Designing a minibinder for the RNA methylase IME4

The target is the N6-adenosine-specific RNA methylase IME4.

Target sequence: MQIKPFPILPPPTFNLAPLKEHHYGLAKIDPPWAFKTYSAKGKGKSAEQHYDTMTLEEIFELDIERLAHRDGMWVWLYATAPMYDQARECFRRWSVTYVTQGVWVKMVKDGSKPTFGTGYALRNCHEPFLIGKVGKPKIHARDIRSAILEPRREHSRKPEQGYVEAAKMAGPYPKADIFSREQRPGWDSWGNETSKFNPQQEIAA

Starting binder sequence: DEDEMTDEEENELDIASNALSSAVVNNAPPEEIKSLANDIVSLLEAAGPDGVKQAKDIKAQLARVLAKQAQ

Modelled complex:
Amino acid sequence: MQIKPFPILPPPTFNLAPLKEHHYGLAKIDPPWAFKTYSAKGKGKSAEQHYDTMTLEEIFELDIERLAHRDGMWVWLYATAPMYDQARECFRRWSVTYVTQGVWVKMVKDGSKPTFGTGYALRNCHEPFLIGKVGKPKIHARDIRSAILEPRREHSRKPEQGYVEAAKMAGPYPKADIFSREQRPGWDSWGNETSKFNPQQEIAA
Amino acid sequence: DEDEMTDEEENELDIASNALSSAVVNNAPPEEIKSLANDIVSLLEAAGPDGVKQAKDIKAQLARVLAKQAQ
Repeated sequence: MQIKPFPILPPPTFNLAPLKEHHYGLAKIDPPWAFKTYSAKGKGKSAEQHYDTMTLEEIFELDIERLAHRDGMWVWLYATAPMYDQARECFRRWSVTYVTQGVWVKMVKDGSKPTFGTGYALRNCHEPFLIGKVGKPKIHARDIRSAILEPRREHSRKPEQGYVEAAKMAGPYPKADIFSREQRPGWDSWGNETSKFNPQQEIAA
Repeated sequence: DEDEMTDEEENELDIASNALSSAVVNNAPPEEIKSLANDIVSLLEAAGPDGVKQAKDIKAQLARVLAKQAQ
């Protein structure tokens, strides 16, 4: 007979409410990385919609694994080149198995070429994203490229094609948009409110 | 309006933000971190009220980083 686990303290309070535990086939995550700036286009309103930056440790402590459907969950994590190692640590801290990576190439508005500016070593025109999994989710689409070529959107929102491609990964399962800057049909949003996040203190209610 | 940034200014800000983030995670000398942050703050403060608000957030983050380095 299996022995019962030792009595332990109750699990920590789920810190991603009102998202549902054990419900999603895809989580798309866009953390407020330190020192990231946001577009000021669109007077006043865009700044009021920006998150305050969470500490790295607060990001590490999010209950991402608990979101996963029993059939598994894909994770699409936007990063930056400087914070790439920290994004990989997020996967370790969230118990997400790293699978591969892609890139959003930031295009000029007419789509003809990547953005360009001044710089020394390289002029940044991209954001990497990491692909990971919880459990063993099925592959629901085989036409997802690892590069998204899209201009910046207003209010520093991620490109529409990113949402389209990530949705393919979910297949028939629900999708979560974490640190979202917009409400989107077919996605359960977390973090689109104006309040600061402190997962251990402000979510415990 | 006077609080809008051009696409070129937003791109420069993005590049500078990446440079500051890199300096912090690599434990660059405090004076280098402050110089990079000042460049970002100058760009943001020139961009009107939304920029000024973001510059305040950048300064707060910088203060926390520098305080931890001094410990």

All structures here are computed models, and the binding outcomes drawn from them are predictions rather than measurements.

Q: What does glutamine do in place of Ile15, in the binder's first helix?

A: The variant ranks lower than the starting design, which remains the baseline. Neither binder is placed reliably on the target, so contacts cannot explain why the longer, polar side chain fares worse.

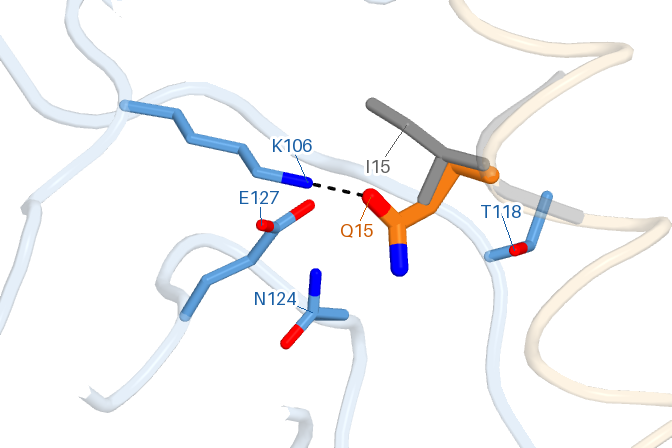
Glutamine in place of Ile15 near target Lys106, Thr118, Asn124 and Glu127, with the old binder overlaid on the new pose, the old side chain gray, the new one orange and target residues blue. Each close-up shows one of several predicted models, with close polar atoms joined by dashes; some don't hold up in repeat predictions, and the text doesn't count them.

Q: How does asparagine fare in place of Ile40, in the binder's second helix?

A: The predicted effect is negative. Asparagine suits helices poorly and is far less hydrophobic than isoleucine, so the fold may suffer, but both complexes are too uncertain to tell.

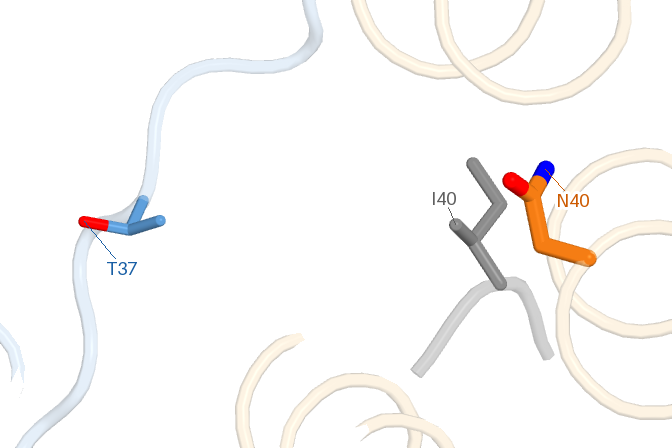
Asparagine in place of Ile40, shown with target Thr37.

Q: What about tryptophan in place of Val25, in the binder's first helix?

A: This substitution is computed to be unfavorable. A large aromatic ring replaces a small branched side chain, yet the binder still has no dependable position from which to read a cause.

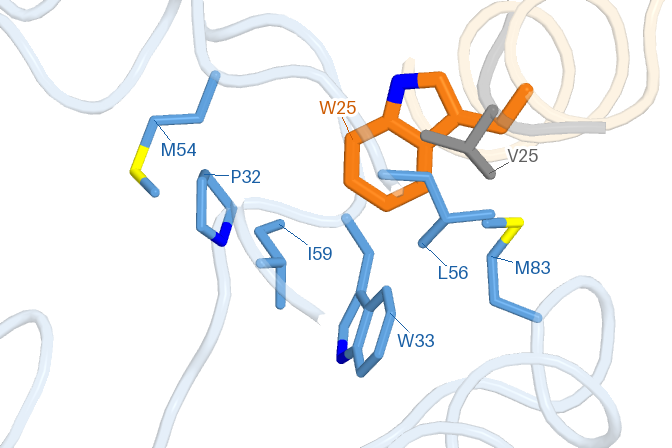
Tryptophan in place of Val25 near target Pro32, Trp33 and Met83, with the old binder overlaid on the new pose.

Q: What happens with aspartate in place of Glu4, in a binder loop, and serine in place of Gln54, in its third helix?

A: The pair ranks lower. Both side chains get shorter, one staying acidic and the other polar. The docking remains uncertain, and their effects cannot be separated.

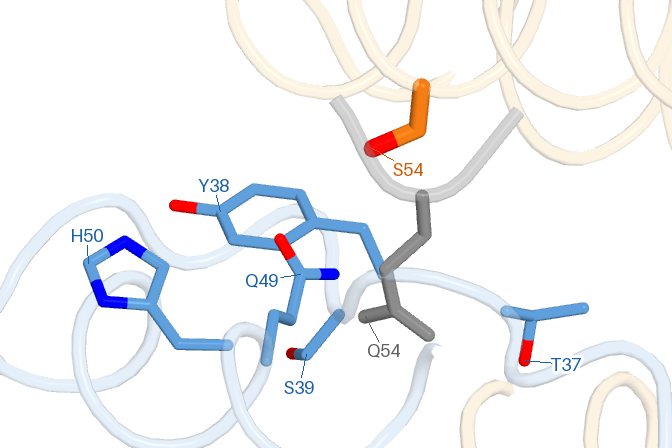
Serine in place of Gln54, shown with target Thr37, Tyr38 and Ser39.

Q: How does glycine fare in place of Asp14, in the binder's first helix?

A: Its predicted effect is negative. Glycine removes a charge and tends to loosen a helix. Either could matter, but there is no trustworthy complex to decide between them.

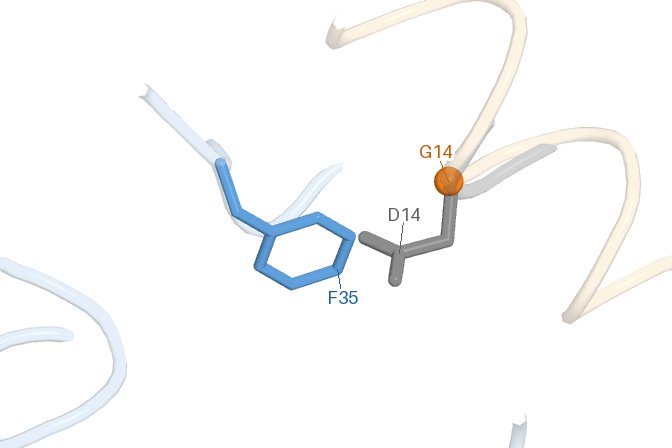
Glycine in place of Asp14 near target Phe35, with the old binder overlaid on the new pose.

Q: What does valine do in place of Asn18, in the same helix?

A: It is computed to be unfavorable, and the starting design stays the baseline. Valine gives up an amide that can form hydrogen bonds, though with the binder's placement unresolved, no particular contact can be blamed.

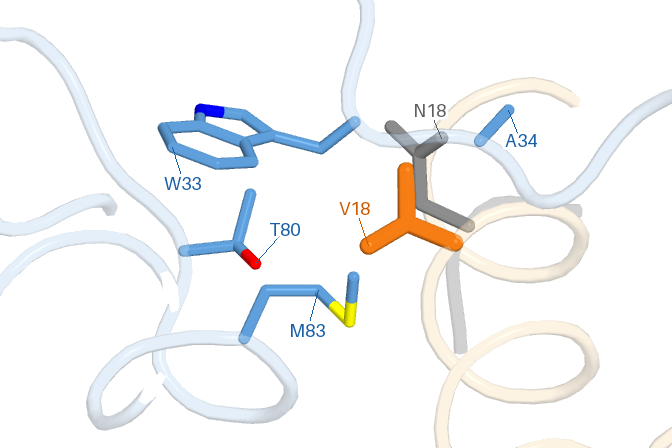
Valine in place of Asn18 near target Trp33, Ala34, Thr80 and Met83, with the old binder overlaid on the new pose.

Q: What about serine in place of Ile15, in the binder's first helix?

A: This variant ranks far higher and becomes the baseline. The binder now takes a well-defined position, with Ser15 lying against target Gly117 and Thr118 and hydrogen bonding to the Thr118 backbone. Since glutamine is also polar yet ranks below isoleucine, size probably matters: a small hydroxyl-bearing side chain may let the helix approach this target loop closely.

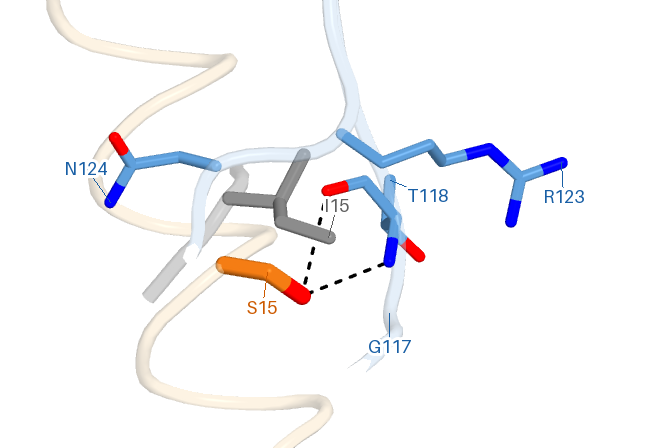
Serine in place of Ile15, shown with target Gly117, Thr118, Arg123 and Asn124.

Q: What happens with asparagine in place of Asp57, in the binder's third helix?

A: The predicted effect is positive, and Asn57 joins Ser15 in the baseline. The aspartate has no consistent partner on the target, and the asparagine only grazes target Thr53. Elsewhere, binder Asn11 gains a hydrogen bond to the backbone of target Phe116. The benefit of removing the charge may therefore be indirect, through a small adjustment in how the binder sits.

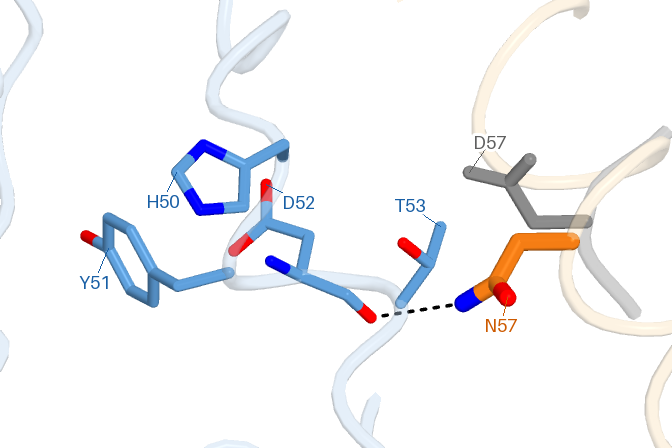
Asparagine in place of Asp57, shown with target His50, Tyr51, Asp52 and Thr53.

Q: How does proline fare in place of Ala19, in the binder's first helix?

A: It ranks far lower. Ala19 rests against target Gly119 and Tyr120, whereas proline keeps only Gly119. The binder shifts, so that its Asn18 leaves target Asn124 and its Ser22 and Ala23 leave target Tyr120. Proline cannot donate a backbone hydrogen bond and probably distorts the helix that carries these contacts.

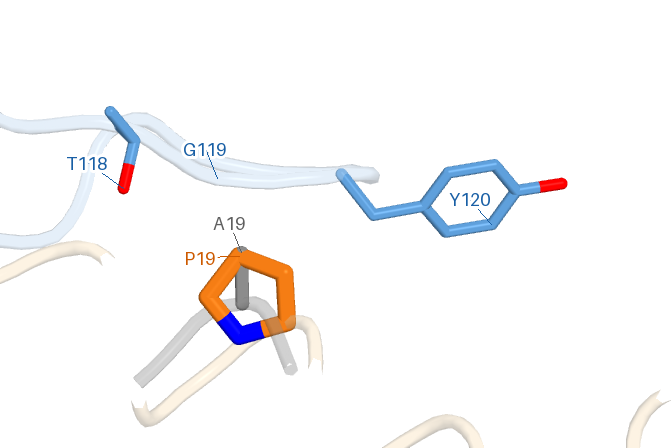
Proline in place of Ala19, shown with target Thr118, Gly119 and Tyr120.

Q: What about glycine in place of Asn11 together with serine in place of Ala23, both in the binder's first helix?

A: The combination is computed to be unfavorable. Asn11 contacts target Thr115 and Arg152 and hydrogen bonds to Arg152 and the Phe116 backbone, while glycine merely brushes Arg152. Binder position 23 meets target Tyr120 either way. Losing the amide is the more visible explanation, but neither substitution is tested alone.

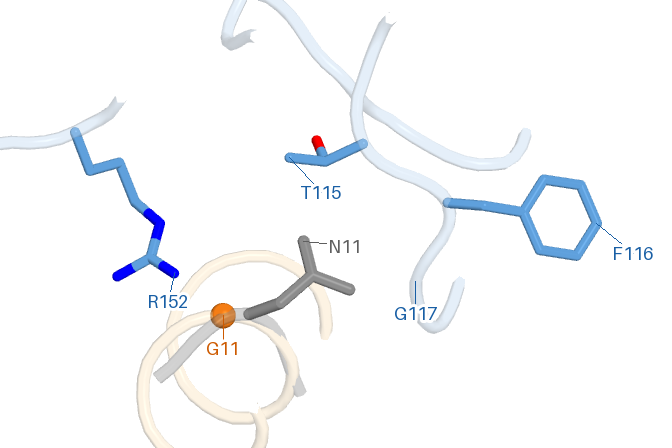
Glycine in place of Asn11, shown with target Thr115, Phe116, Gly117 and Arg152.

Q: What happens with glutamine in place of Asp14 and serine in place of Asp50, in the binder's first and third helices?

A: The predicted effect is strongly negative. In the baseline, Asp14 forms salt bridges with target Lys106 and Arg152, despite the nearby negative charge of target Glu127, and Asp50 lies against target Ala40. The variant can no longer be placed reliably. Neutral glutamine cannot form those salt bridges, which is a plausible cause, although the change at position 50 may contribute.

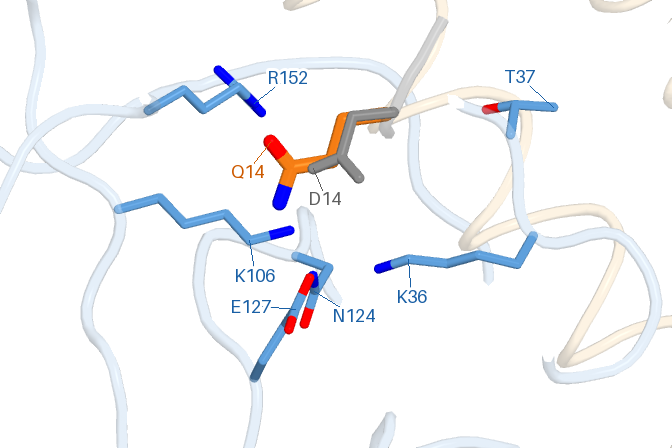
Glutamine in place of Asp14 near target Lys106, Glu127 and Arg152, with the variant overlaid on the earlier design's pose.

Q: What does tyrosine do in place of Asn26, in the binder's first helix?

A: The variant ranks lower. Both side chains contact target Tyr120, so the ring finds no new partner, while binder Ser21 loses its hydrogen bond to the backbone of target Ala34. The extra bulk may nudge the helix out of position.

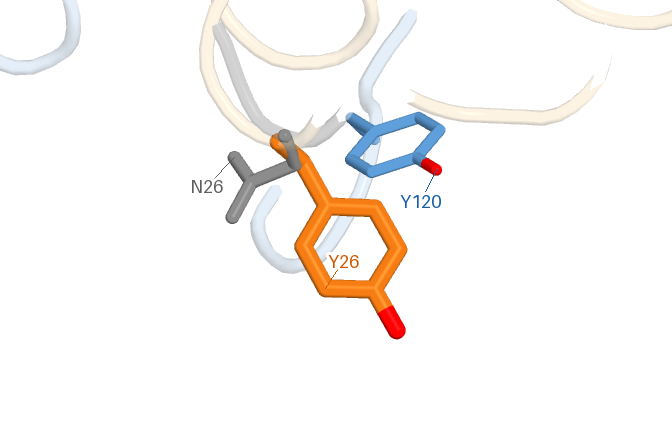
Tyrosine in place of Asn26, shown with target Tyr120.

Q: And tyrosine in place of Ser22, one turn earlier in that helix?

A: This is computed to be highly unfavorable. Serine fits against both Pro82 and Tyr120 of the target, while tyrosine keeps only a faint contact with Pro82. Binder Asn11 also loses its hydrogen bond to target Phe116, and binder Ala16 and Asn18 part from target Thr118 and Asn124, respectively. The space seems too tight for an aromatic ring.

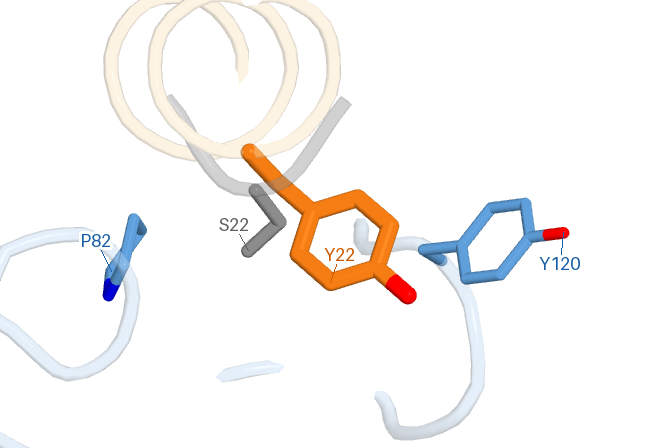
Tyrosine in place of Ser22, shown with target Pro82 and Tyr120.

Q: How does glutamate fare in place of Asp3, in the loop that begins the binder?

A: The ranking is essentially unchanged, and the baseline keeps Asp3. Aspartate skims target Lys41, Gly42 and Lys43, and glutamate skims Ala40 and Lys43. With the charge preserved and the contacts so light, the added length probably matters little.

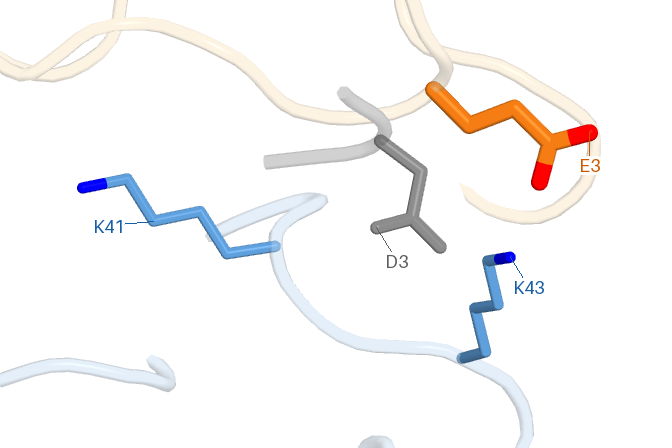
Glutamate in place of Asp3, shown with target Lys41 and Lys43.

Q: What about glutamine in place of Ser21 and methionine in place of Glu32, in the binder's first and second helices?

A: The pair ranks higher, and both substitutions enter the baseline. Gln21 preserves serine's hydrogen bond to the target Ala34 backbone and its contact with Pro82. It also reaches target Thr80 and Met83, hydrogen bonding to Thr80. Met32 settles against target Tyr120, which glutamate hardly reaches. A longer amide plausibly suits the first site and a flexible nonpolar chain the aromatic ring, but neither can be credited alone.

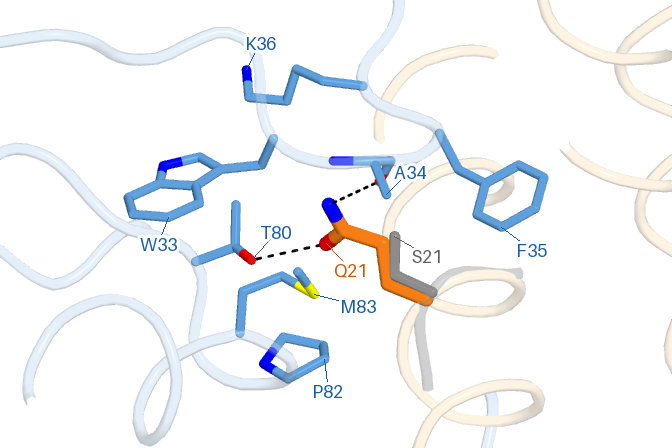
Glutamine in place of Ser21, shown with target Ala34, Thr80, Pro82 and Met83.

Q: What does threonine do in place of Asn18, in the binder's first helix?

A: The predicted effect is about neutral, so Asn18 stays. Either polar side chain sits against target Pro82 and Asn124. Target Thr118 gains a hydrogen bond from binder Glu12 and a contact with binder Ala19, showing that added contacts need not raise a design's rank.

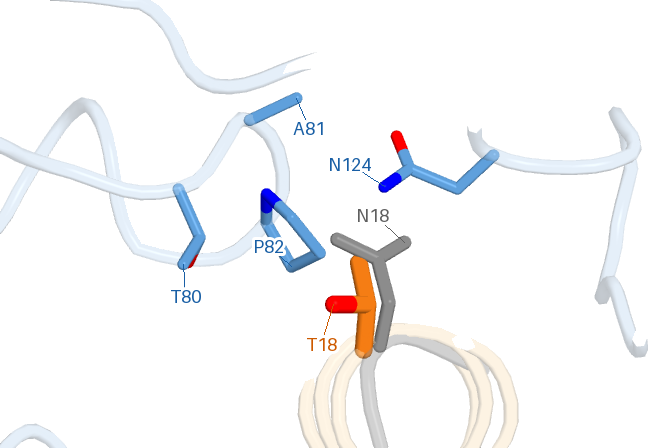
Threonine in place of Asn18, shown with target Thr80, Ala81, Pro82 and Asn124.

Q: What happens with methionine in place of Leu36, in the binder's second helix?

A: It ranks about level with the baseline and is not carried forward. Leucine has only a glancing contact with target Thr118, and methionine has no lasting target contact. Binder Ala16 also loses touch with Thr118. Position 36 appears peripheral enough to accept either hydrophobic residue.

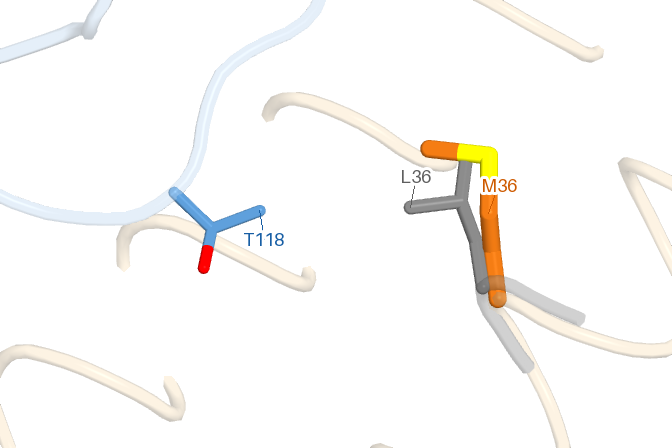
Methionine in place of Leu36, shown with target Thr118.

The best design overall has serine in place of Ile15, glutamine in place of Ser21, methionine in place of Glu32 and asparagine in place of Asp57. It ranks far higher than the start, and its interface is predicted with confidence.

Final binder sequence: DEDEMTDEEENELDSASNALQSAVVNNAPPEMIKSLANDIVSLLEAAGPDGVKQAKNIKAQLARVLAKQAQ

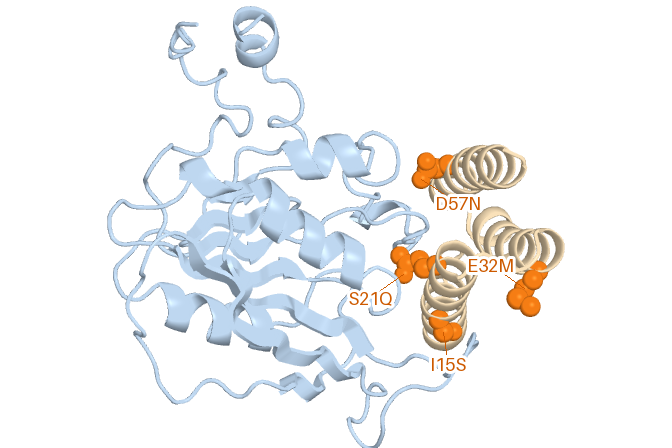
The whole final complex, with the target pale blue, the binder pale orange and the side chains that differ from the start as orange spheres.

Against this target, the predictions favor a binder whose first helix lies close along the target's loops. That calls for small side chains: serine at binder position 15 beside target Gly117 and Thr118, alanine at 19 against Gly119 and Tyr120, and serine at 22 against Pro82 and Tyr120. Of the substitutions tried, serine at 15 brings the largest predicted gain.

Around these, the favored design has an amide at 11 for target Phe116 and Arg152, an acid at 14 for Lys106 and Arg152, a longer amide at 21 for Ala34 and Thr80, and a nonpolar chain at 32 for Tyr120. Those preferences rest largely on paired substitutions. Neutral asparagine is preferred to aspartate at 57. In the final model, binder Leu20, Val24, Ile58 and Val65 give target Phe35 hydrophobic surroundings, and binder Gln54 and Gln61 hydrogen bond to the target backbone, though no variant isolates their roles.

The predictions tolerate conservative substitutions at binder positions 3, 18 and 36. They disfavor larger side chains at 15, tyrosine at 22 or 26, proline at 19, and variants that remove the amide at 11 or the charge at 14.